Designing a minibinder against spermidine N(1)-acetyltransferase

The target is spermidine N(1)-acetyltransferase from Bacillota.

Target sequence: MEITRIWIEACISRKNGYEQRAIVTEKGIHIGWVDLKNFDKTNKNAELGIAIGNKDYWGKGFGMAALNSMLQIGFSQFELEKIWLRVDEDNTQAKKSYENAGFVCEGLMRNDRLRQGKFIHRYRYSILKEEYESKNNNL

Starting binder sequence: EFERRVELLREAARDERFTPEERAAFRIAAEVMRALGQDIRDFIVAYGGRIYDVRWDEERDRWVIYRLN

Predicted complex (target, then binder):
Amino acid sequence: MEITRIWIEACISRKNGYEQRAIVTEKGIHIGWVDLKNFDKTNKNAELGIAIGNKDYWGKGFGMAALNSMLQIGFSQFELEKIWLRVDEDNTQAKKSYENAGFVCEGLMRNDRLRQGKFIHRYRYSILKEEYESKNNNL
Amino acid sequence: EFERRVELLREAARDERFTPEERAAFRIAAEVMRALGQDIRDFIVAYGGRIYDVRWDEERDRWVIYRLN
Repeated sequence: MEITRIWIEACISRKNGYEQRAIVTEKGIHIGWVDLKNFDKTNKNAELGIAIGNKDYWGKGFGMAALNSMLQIGFSQFELEKIWLRVDEDNTQAKKSYENAGFVCEGLMRNDRLRQGKFIHRYRYSILKEEYESKNNNL
Repeated sequence: EFERRVELLREAARDERFTPEERAAFRIAAEVMRALGQDIRDFIVAYGGRIYDVRWDEERDRWVIYRLN
């Protein structure tokens, strides 16, 4: 699709502050992408995006592993204090996955996305650096 | 530029200054670039139960690798 192609080109060229990664399995299979975007340098936050396009890899933990990897990059390399994301209101599985990863729901963004001719709501979830570090240190 | 970056990645995959696991991650990234025919410069590669951040360093004109977690 044209939109997907434009997004991939932006990620490859590293334009507009995108920090992206191709997600690759040890068998050499490209299964998706993960990125950080919309960096706010003053408030030290950024938006995370992730897409596992290979359906054979849905529900097998690869998305969670890529998510955690990008959190580490964002908090350690880019010194972010907060990483946030958006979830379509009807994506119950993604909401559960983010909650299990330690993300906290911040609220509902009304009519936040036009999808197939209809406006849908999205939830905003976030994780703070201190929460990420507490979860991984678990002392 | 695509062919050059792929060849440098394959050279890194044979460079004994990297660990065997790091060389495997470089080789896997090169295989993906070839298979897709895309000039991908940033990867998260799973190998041996570990995850590697494989990136093209524009300033140094070379591939670099970091183990994540």

All structures and binding outcomes here come from prediction, not measurement.

1. Q: Is the I40V variant predicted to bind more strongly than the starting design? A: No, it is predicted to be far weaker. Ile40, in a binder loop, rests against the target's Trp33, and with valine there the binder cannot be placed with confidence. Valine is one carbon smaller, so it may fall short of the aromatic ring. The starting design remains the current lead.

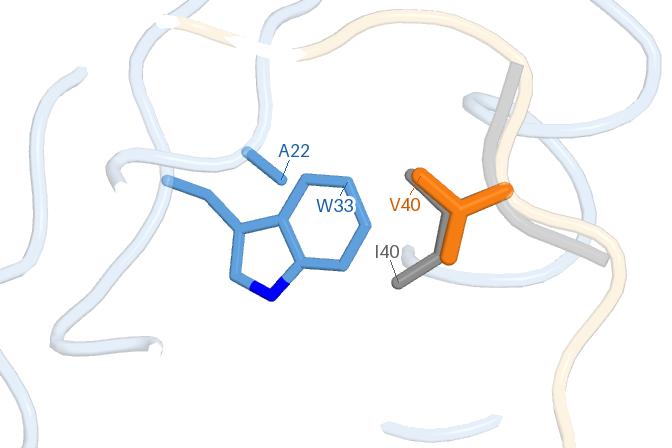
I40V overlaid on the earlier pose near target Ala22 and Trp33, with the old side chain gray, the new one orange and target residues blue. Here and below, any dashes link polar atoms that lie close in one sampled model; the text follows the consensus of the predictions, so the two can differ.

2. Q: How does predicted affinity change with D42G and F43H? A: It rises sharply. Both sit in the binder's first strand, which pairs with a target strand. Asp42 lies against target Arg21 and near the like charge of Glu19; glycine sheds that side chain but keeps the backbone hydrogen bond to target Ala22. His43 only grazes target Ala22 and Val24, where phenylalanine packs, while binder Ile44 and Asp53 gain contact with target Ile73. Relief of crowding and repulsion is plausible, though this step cannot separate the mutations. Both carry forward.

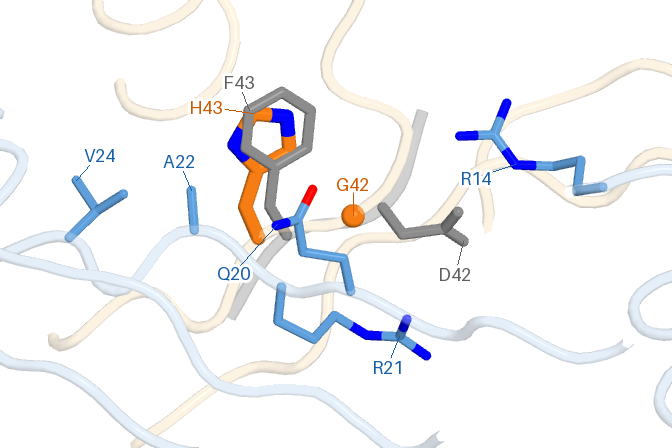
D42G and F43H beside target Arg21, Ala22 and Val24.

3. Q: Does binding get better or worse with I40F and E59W? A: Worse, by prediction. Phe40 keeps isoleucine's contacts with target Ala22 and Trp33 and adds His30. Binder loop position 59 has no lasting contact as either glutamate or tryptophan. The contacts do not explain the decline, and the current lead stays.

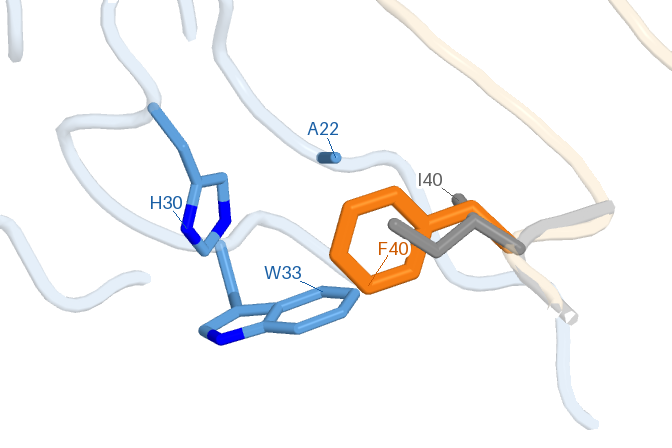
I40F with target Ala22, His30 and Trp33.

4. Q: Is V32Y expected to make a stronger binder? A: No, the prediction is a weaker one. Val32, on the binder's second helix, nestles against target Val24, Gly28 and His30. Tyrosine loses the Gly28 contact, and binder Leu36 comes away from His30. Valine's compact shape probably lets this helix lie closer to the target, and it is retained.

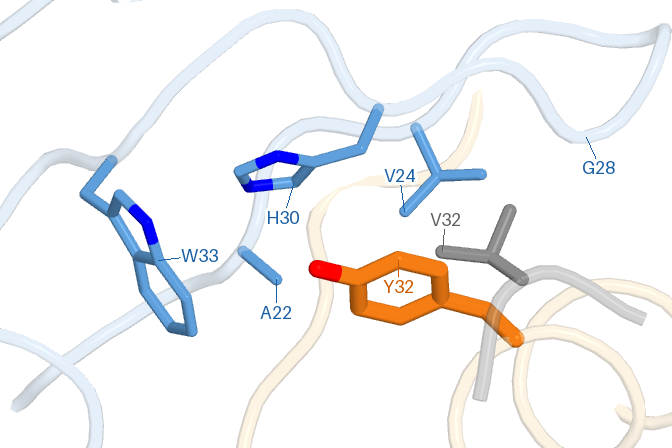
V32Y near target Val24, Gly28 and His30.

5. Q: What happens to predicted affinity with V45S and A46Q? A: It falls steeply. In the current lead's first strand, Val45 brushes target Val24, and Ala46 makes backbone hydrogen bonds to target Val24 and Glu26. The variant has no reliable bound position. Serine favors strands less than valine does and might loosen the pairing, but the glutamine could also be responsible. Neither is kept.

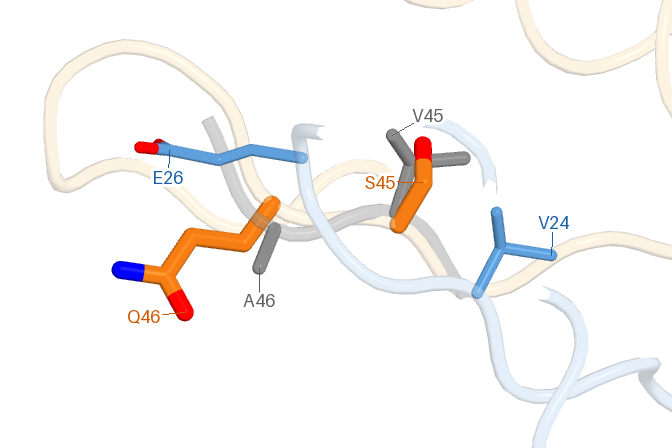
V45S and A46Q beside target Val24 and Glu26.

6. Q: Does binding to the target get worse or better with the variant carrying D53R and R67P? A: Much worse, the prediction suggests. Asp53, on the binder's second strand, forms a salt bridge with target Arg21, touches Ile73 and hydrogen-bonds to Gln77. Binder Arg67, on the third strand, has no regular partner on the target. No convincing complex emerges for the variant. Arginine at 53 could repel Arg21, and proline could disrupt the binder's own sheet. Both are dropped.

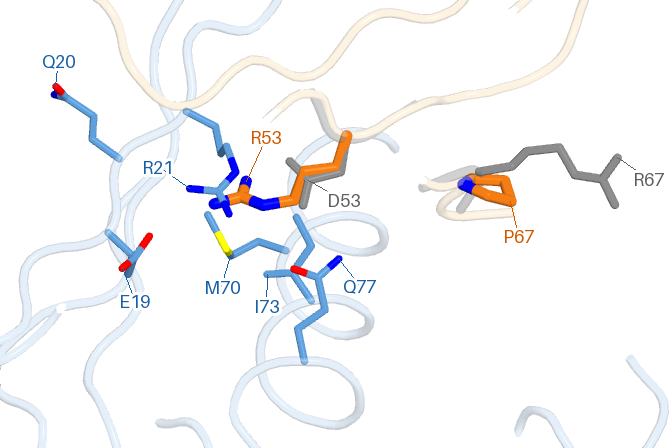
D53R and R67P overlaid on the earlier pose, with target Arg21, Ile73 and Gln77.

7. Q: Is the G42D variant modelled as a stronger binder? A: No, it is modelled as far weaker. Gly42 bonds to target Ala22 through its backbone, and restoring aspartate leaves the binder's placement uncertain. The side chain may crowd the target strand while bringing negative charge near target Glu19. This lone reversal suggests that glycine matters to the gain in step 2, and Gly42 stays.

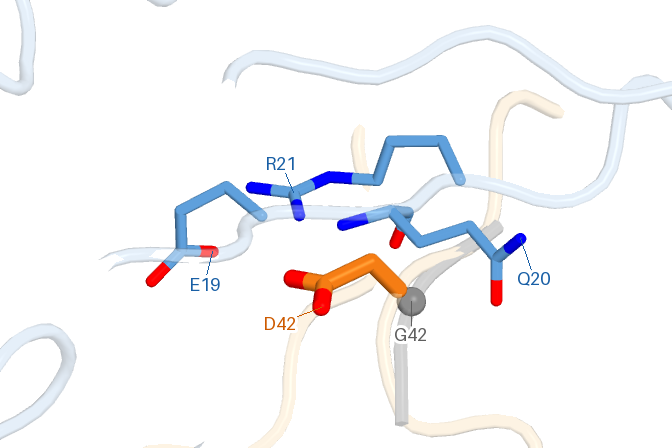
G42D overlaid on the earlier pose near target Glu19, Gln20 and Arg21.

8. Q: What change in predicted affinity follows V32I and A46K? A: A large drop. Ile32 still meets target Val24 and His30 but, like tyrosine, loses Gly28. Lys46 preserves the backbone bonds to target Val24 and Glu26, and binder Tyr66 picks up a contact with target Arg5. Extra bulk at 32 or a charge at 46 could be costly, but their effects are not separated. The current lead holds.

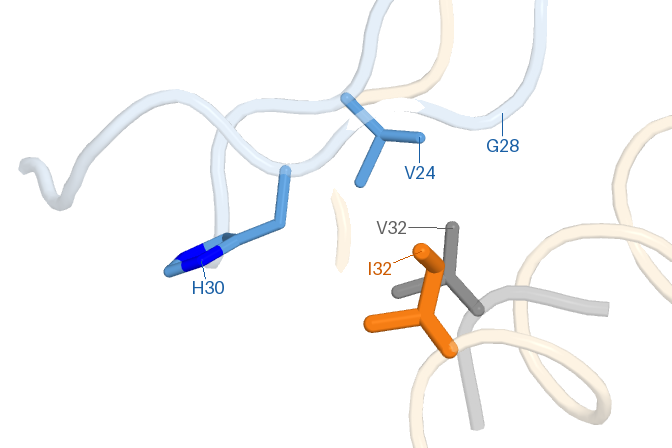
V32I with target Val24, Gly28 and His30.

9. Q: Does binding get worse or better with G42E and I44L? A: It is computed to be far worse. Binder Gly42 and Ile44 both hydrogen-bond to the target strand, and the isoleucine also meets target Arg21, Ser69 and Ile73. The variant finds no dependable fit. Glutamate may repeat aspartate's trouble at 42, although this pair alone cannot show what leucine contributes. The pair is set aside.

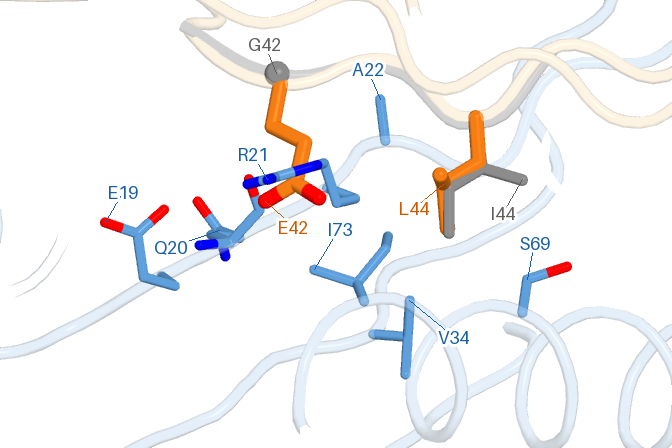
G42E and I44L overlaid on the earlier pose near target Glu19, Arg21, Ser69 and Ile73.

10. Q: Is I44L alone predicted to give a stronger binder? A: Yes, predicted binding is stronger. Leu44 keeps the backbone bonds to target Ala22 and Val24 and the packing against Arg21 and Ser69, while giving up Ile73. Leucine branches farther from the backbone, which may better suit the space between the target's strand and helix. This points to glutamate as the problem in step 9. I44L joins the current lead.

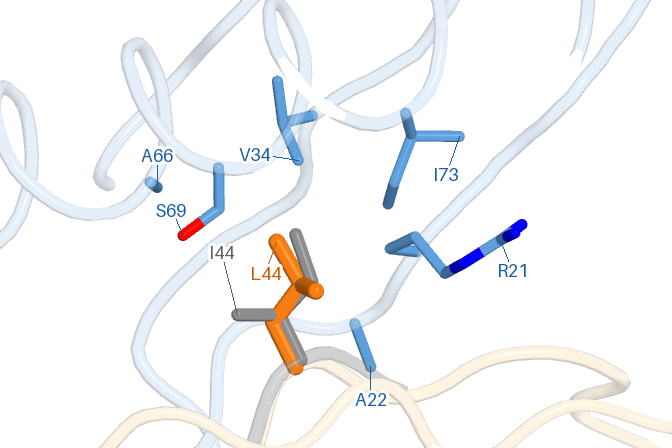
I44L among target Arg21, Ala22, Ser69 and Ile73.

11. Q: How does predicted affinity respond to R41Y and G49R? A: It falls. Both are binder loop positions. Arg41 only skims target Arg14, whereas tyrosine settles against Ile12 and Arg14. Gly49 lightly touches target Glu26, and arginine there holds no stable contact despite its opposite charge. Losing glycine's flexibility might outweigh the new packing, but neither mutation is tested alone, and neither is kept.

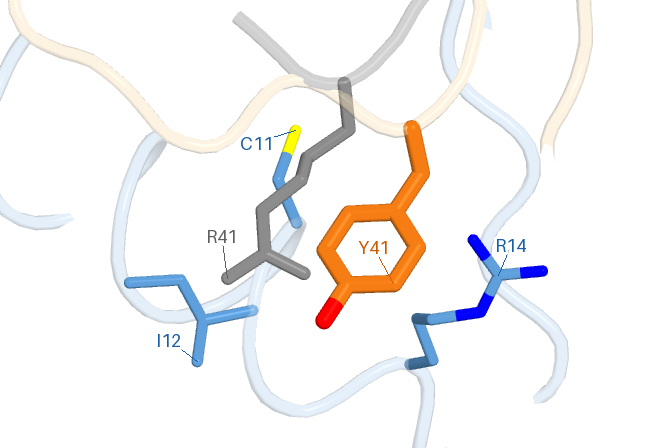
R41Y near target Cys11, Ile12 and Arg14.

12. Q: Does binding improve or worsen with V45W and D53Y? A: It is expected to worsen greatly. Large aromatics replace Val45, at the edge of target Val24, and Asp53, the salt-bridge partner of target Arg21. No trustworthy bound arrangement results. Loss of the charge pair would fit step 6, though tryptophan's bulk may also interfere. The current lead is unchanged.

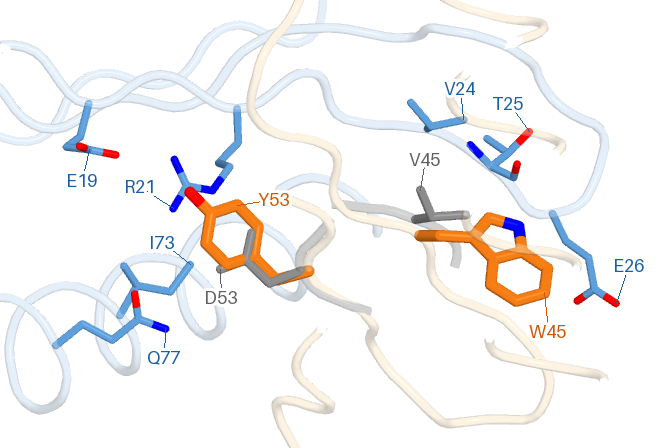
V45W and D53Y overlaid on the earlier pose, with target Arg21, Val24 and Ile73.

13. Q: Are Q38I and I51H predicted to strengthen binding? A: No, predicted binding is about the same. In a binder loop, Gln38 grazes target Trp33, while isoleucine leans on target Arg5. Backbone hydrogen bonds also appear from binder Gly37 to target Arg5 and from binder Asn69 to target Gln72. On the second strand, Ile51 packs against target Ala65, which histidine scarcely reaches. Gains and losses may cancel, and neither mutation is adopted.

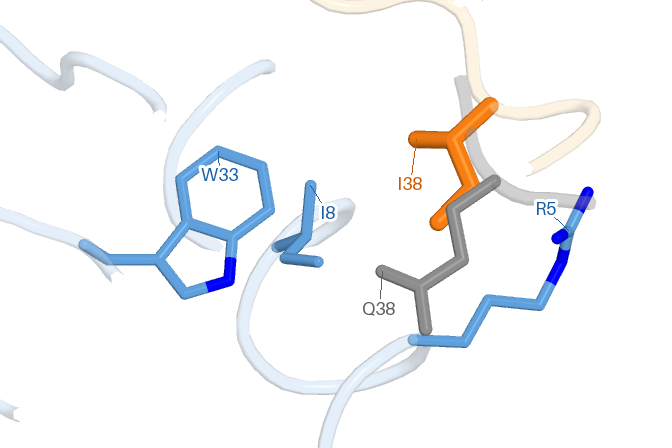
Q38I with target Arg5, Ile8 and Trp33.

14. Q: What do L44Y and D53M do to predicted affinity? A: They lower it sharply. In the current lead, Leu44 and Asp53 both lie against target Arg21; after the mutations, the binder's position is unresolved. Methionine cannot form the salt bridge, and tyrosine may be too large for leucine's space. Either could account for the loss, and both are discarded.

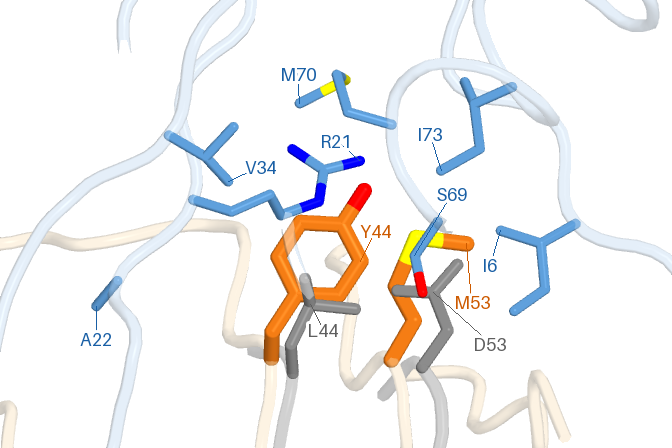
L44Y and D53M near target Arg21, Val34, Ser69 and Ile73.

15. Q: Is binding to the target worse or better with G42A and D61E? A: It is predicted to be worse. Ala42 keeps the backbone bond to target Ala22 and now presses on Arg21, while binder Asp53 loses touch with target Ile73. Position 61, on the binder's third strand, has no consistent contact in either form. Even a methyl group may be too much at 42, although D61E is not ruled out. The current lead stands.

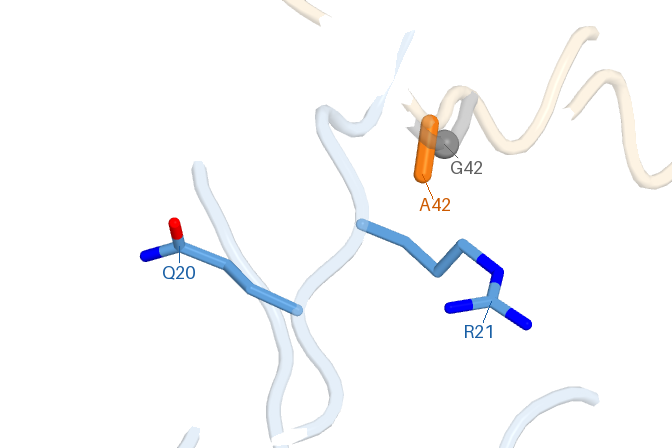
G42A beside target Gln20 and Arg21.

16. Q: Is the variant with H43F and A46F expected to bind more strongly? A: Yes, it is predicted to be stronger. Phe43 turns histidine's glancing touch on target Ala22 into packing. Ala46 touches target Thr25, whereas Phe46 reaches Ile23 on the target strand and Phe62 and Ala65 on the helix, with its backbone bonds intact. Covering this hydrophobic patch plausibly helps, though the gain belongs to the pair. Both enter the current lead.

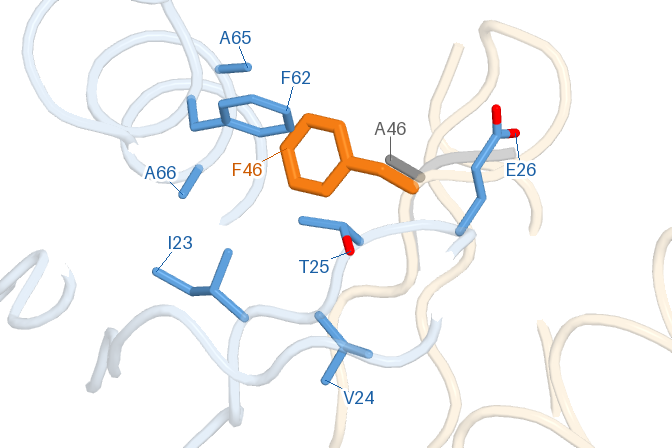
A46F with target Ile23, Thr25, Phe62 and Ala65.

17. Q: How does predicted affinity shift with Q38W and F46K? A: It declines. Trp38 lies against target Ile8, Ile12 and Trp33, where glutamine only brushes Trp33. Lys46 keeps the backbone bonds but loses phenylalanine's contacts with target Ile23, Phe62 and Ala65. A charged side chain seems poorly suited to that nonpolar patch, though tryptophan's own effect is unknown. Neither carries forward.

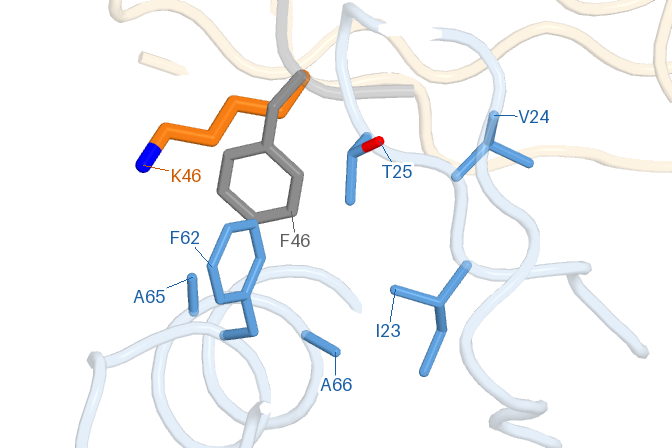
F46K near target Ile23, Phe62 and Ala65.

18. Q: With Q38W and L44Y, does binding to the target get worse or better? A: Worse, as modelled. Trp38 now meets target Thr4, Ile8 and Trp33. Tyr44 keeps leucine's contacts with target Arg21, Ala66 and Ser69 and adds Val34 and Ile73. However, binder Asp53 stops packing against target Arg21 and Ile73, and binder Leu68 loses its backbone hydrogen bond to target Gln72. The tyrosine may displace its neighbors, but Q38W is common to this decline and the previous one. The current lead stays.

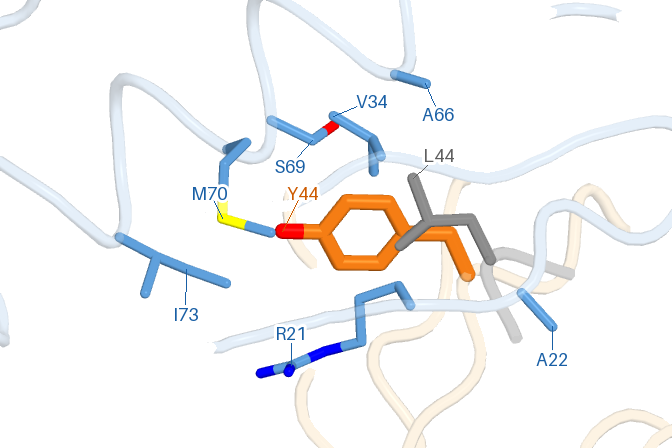
L44Y among target Arg21, Val34, Ala66, Ser69 and Ile73.

19. Q: Is the R5T variant predicted to be a stronger binder? A: No, it is expected to bind about as well. Position 5, on the binder's first helix, makes no sustained target contact as arginine or threonine, which probably explains why the change in size and charge matters so little. The mutation is not kept.

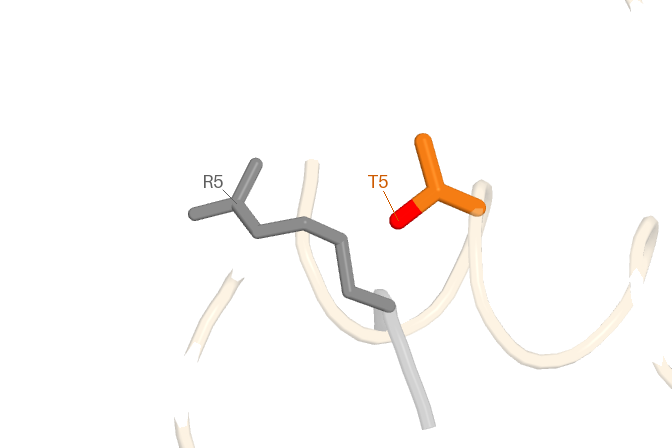
R5T on the binder, with no target residue close enough to draw.

The best design overall comes from step 16 and differs from the start by D42G, I44L and A46F, with position 43 back at phenylalanine. It is predicted to bind far better than the starting design, and its interface is modelled with confidence.

Final binder sequence: EFERRVELLREAARDERFTPEERAAFRIAAEVMRALGQDIRGFLVFYGGRIYDVRWDEERDRWVIYRLN

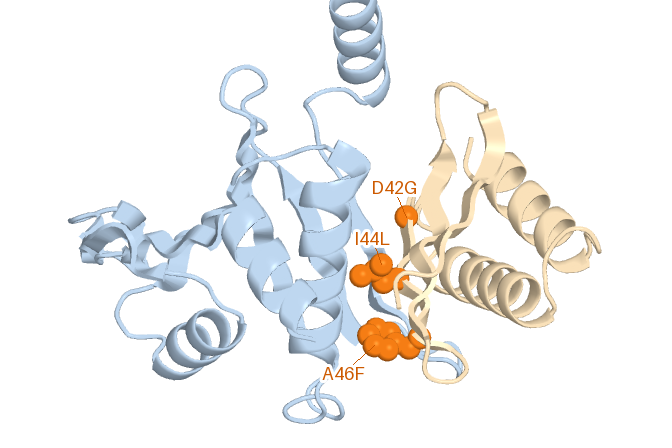
The final complex, with the target pale blue, the binder pale orange and side chains that differ from the start shown as orange spheres.

For this target, the predictions favor a binder strand, positions 42 to 46, whose backbone pairs with target Ala22, Val24 and Glu26. Along it they prefer glycine at 42, where space appears tight, and leucine at 44, between target Arg21 and the helix bearing Ala66 and Ser69. Phenylalanines at 43 and 46 are favored together, the latter covering target Ile23, Phe62 and Ala65. Around the strand, the preferred binder keeps a compact valine at 32 against target Val24 and Gly28, isoleucine at 40 against target Trp33, and aspartate at 53 paired with target Arg21.

The predictions most directly disfavor aspartate at 42, valine at 40 and tyrosine at 32. Paired mutations also caution against other side chains at 42, tyrosine at 44, lysine or glutamine at 46, and removing the negative charge at 53. Several bulkier variants reach new parts of the target yet are predicted to bind less well, so a close fit along the paired strands appears to matter more than added contact.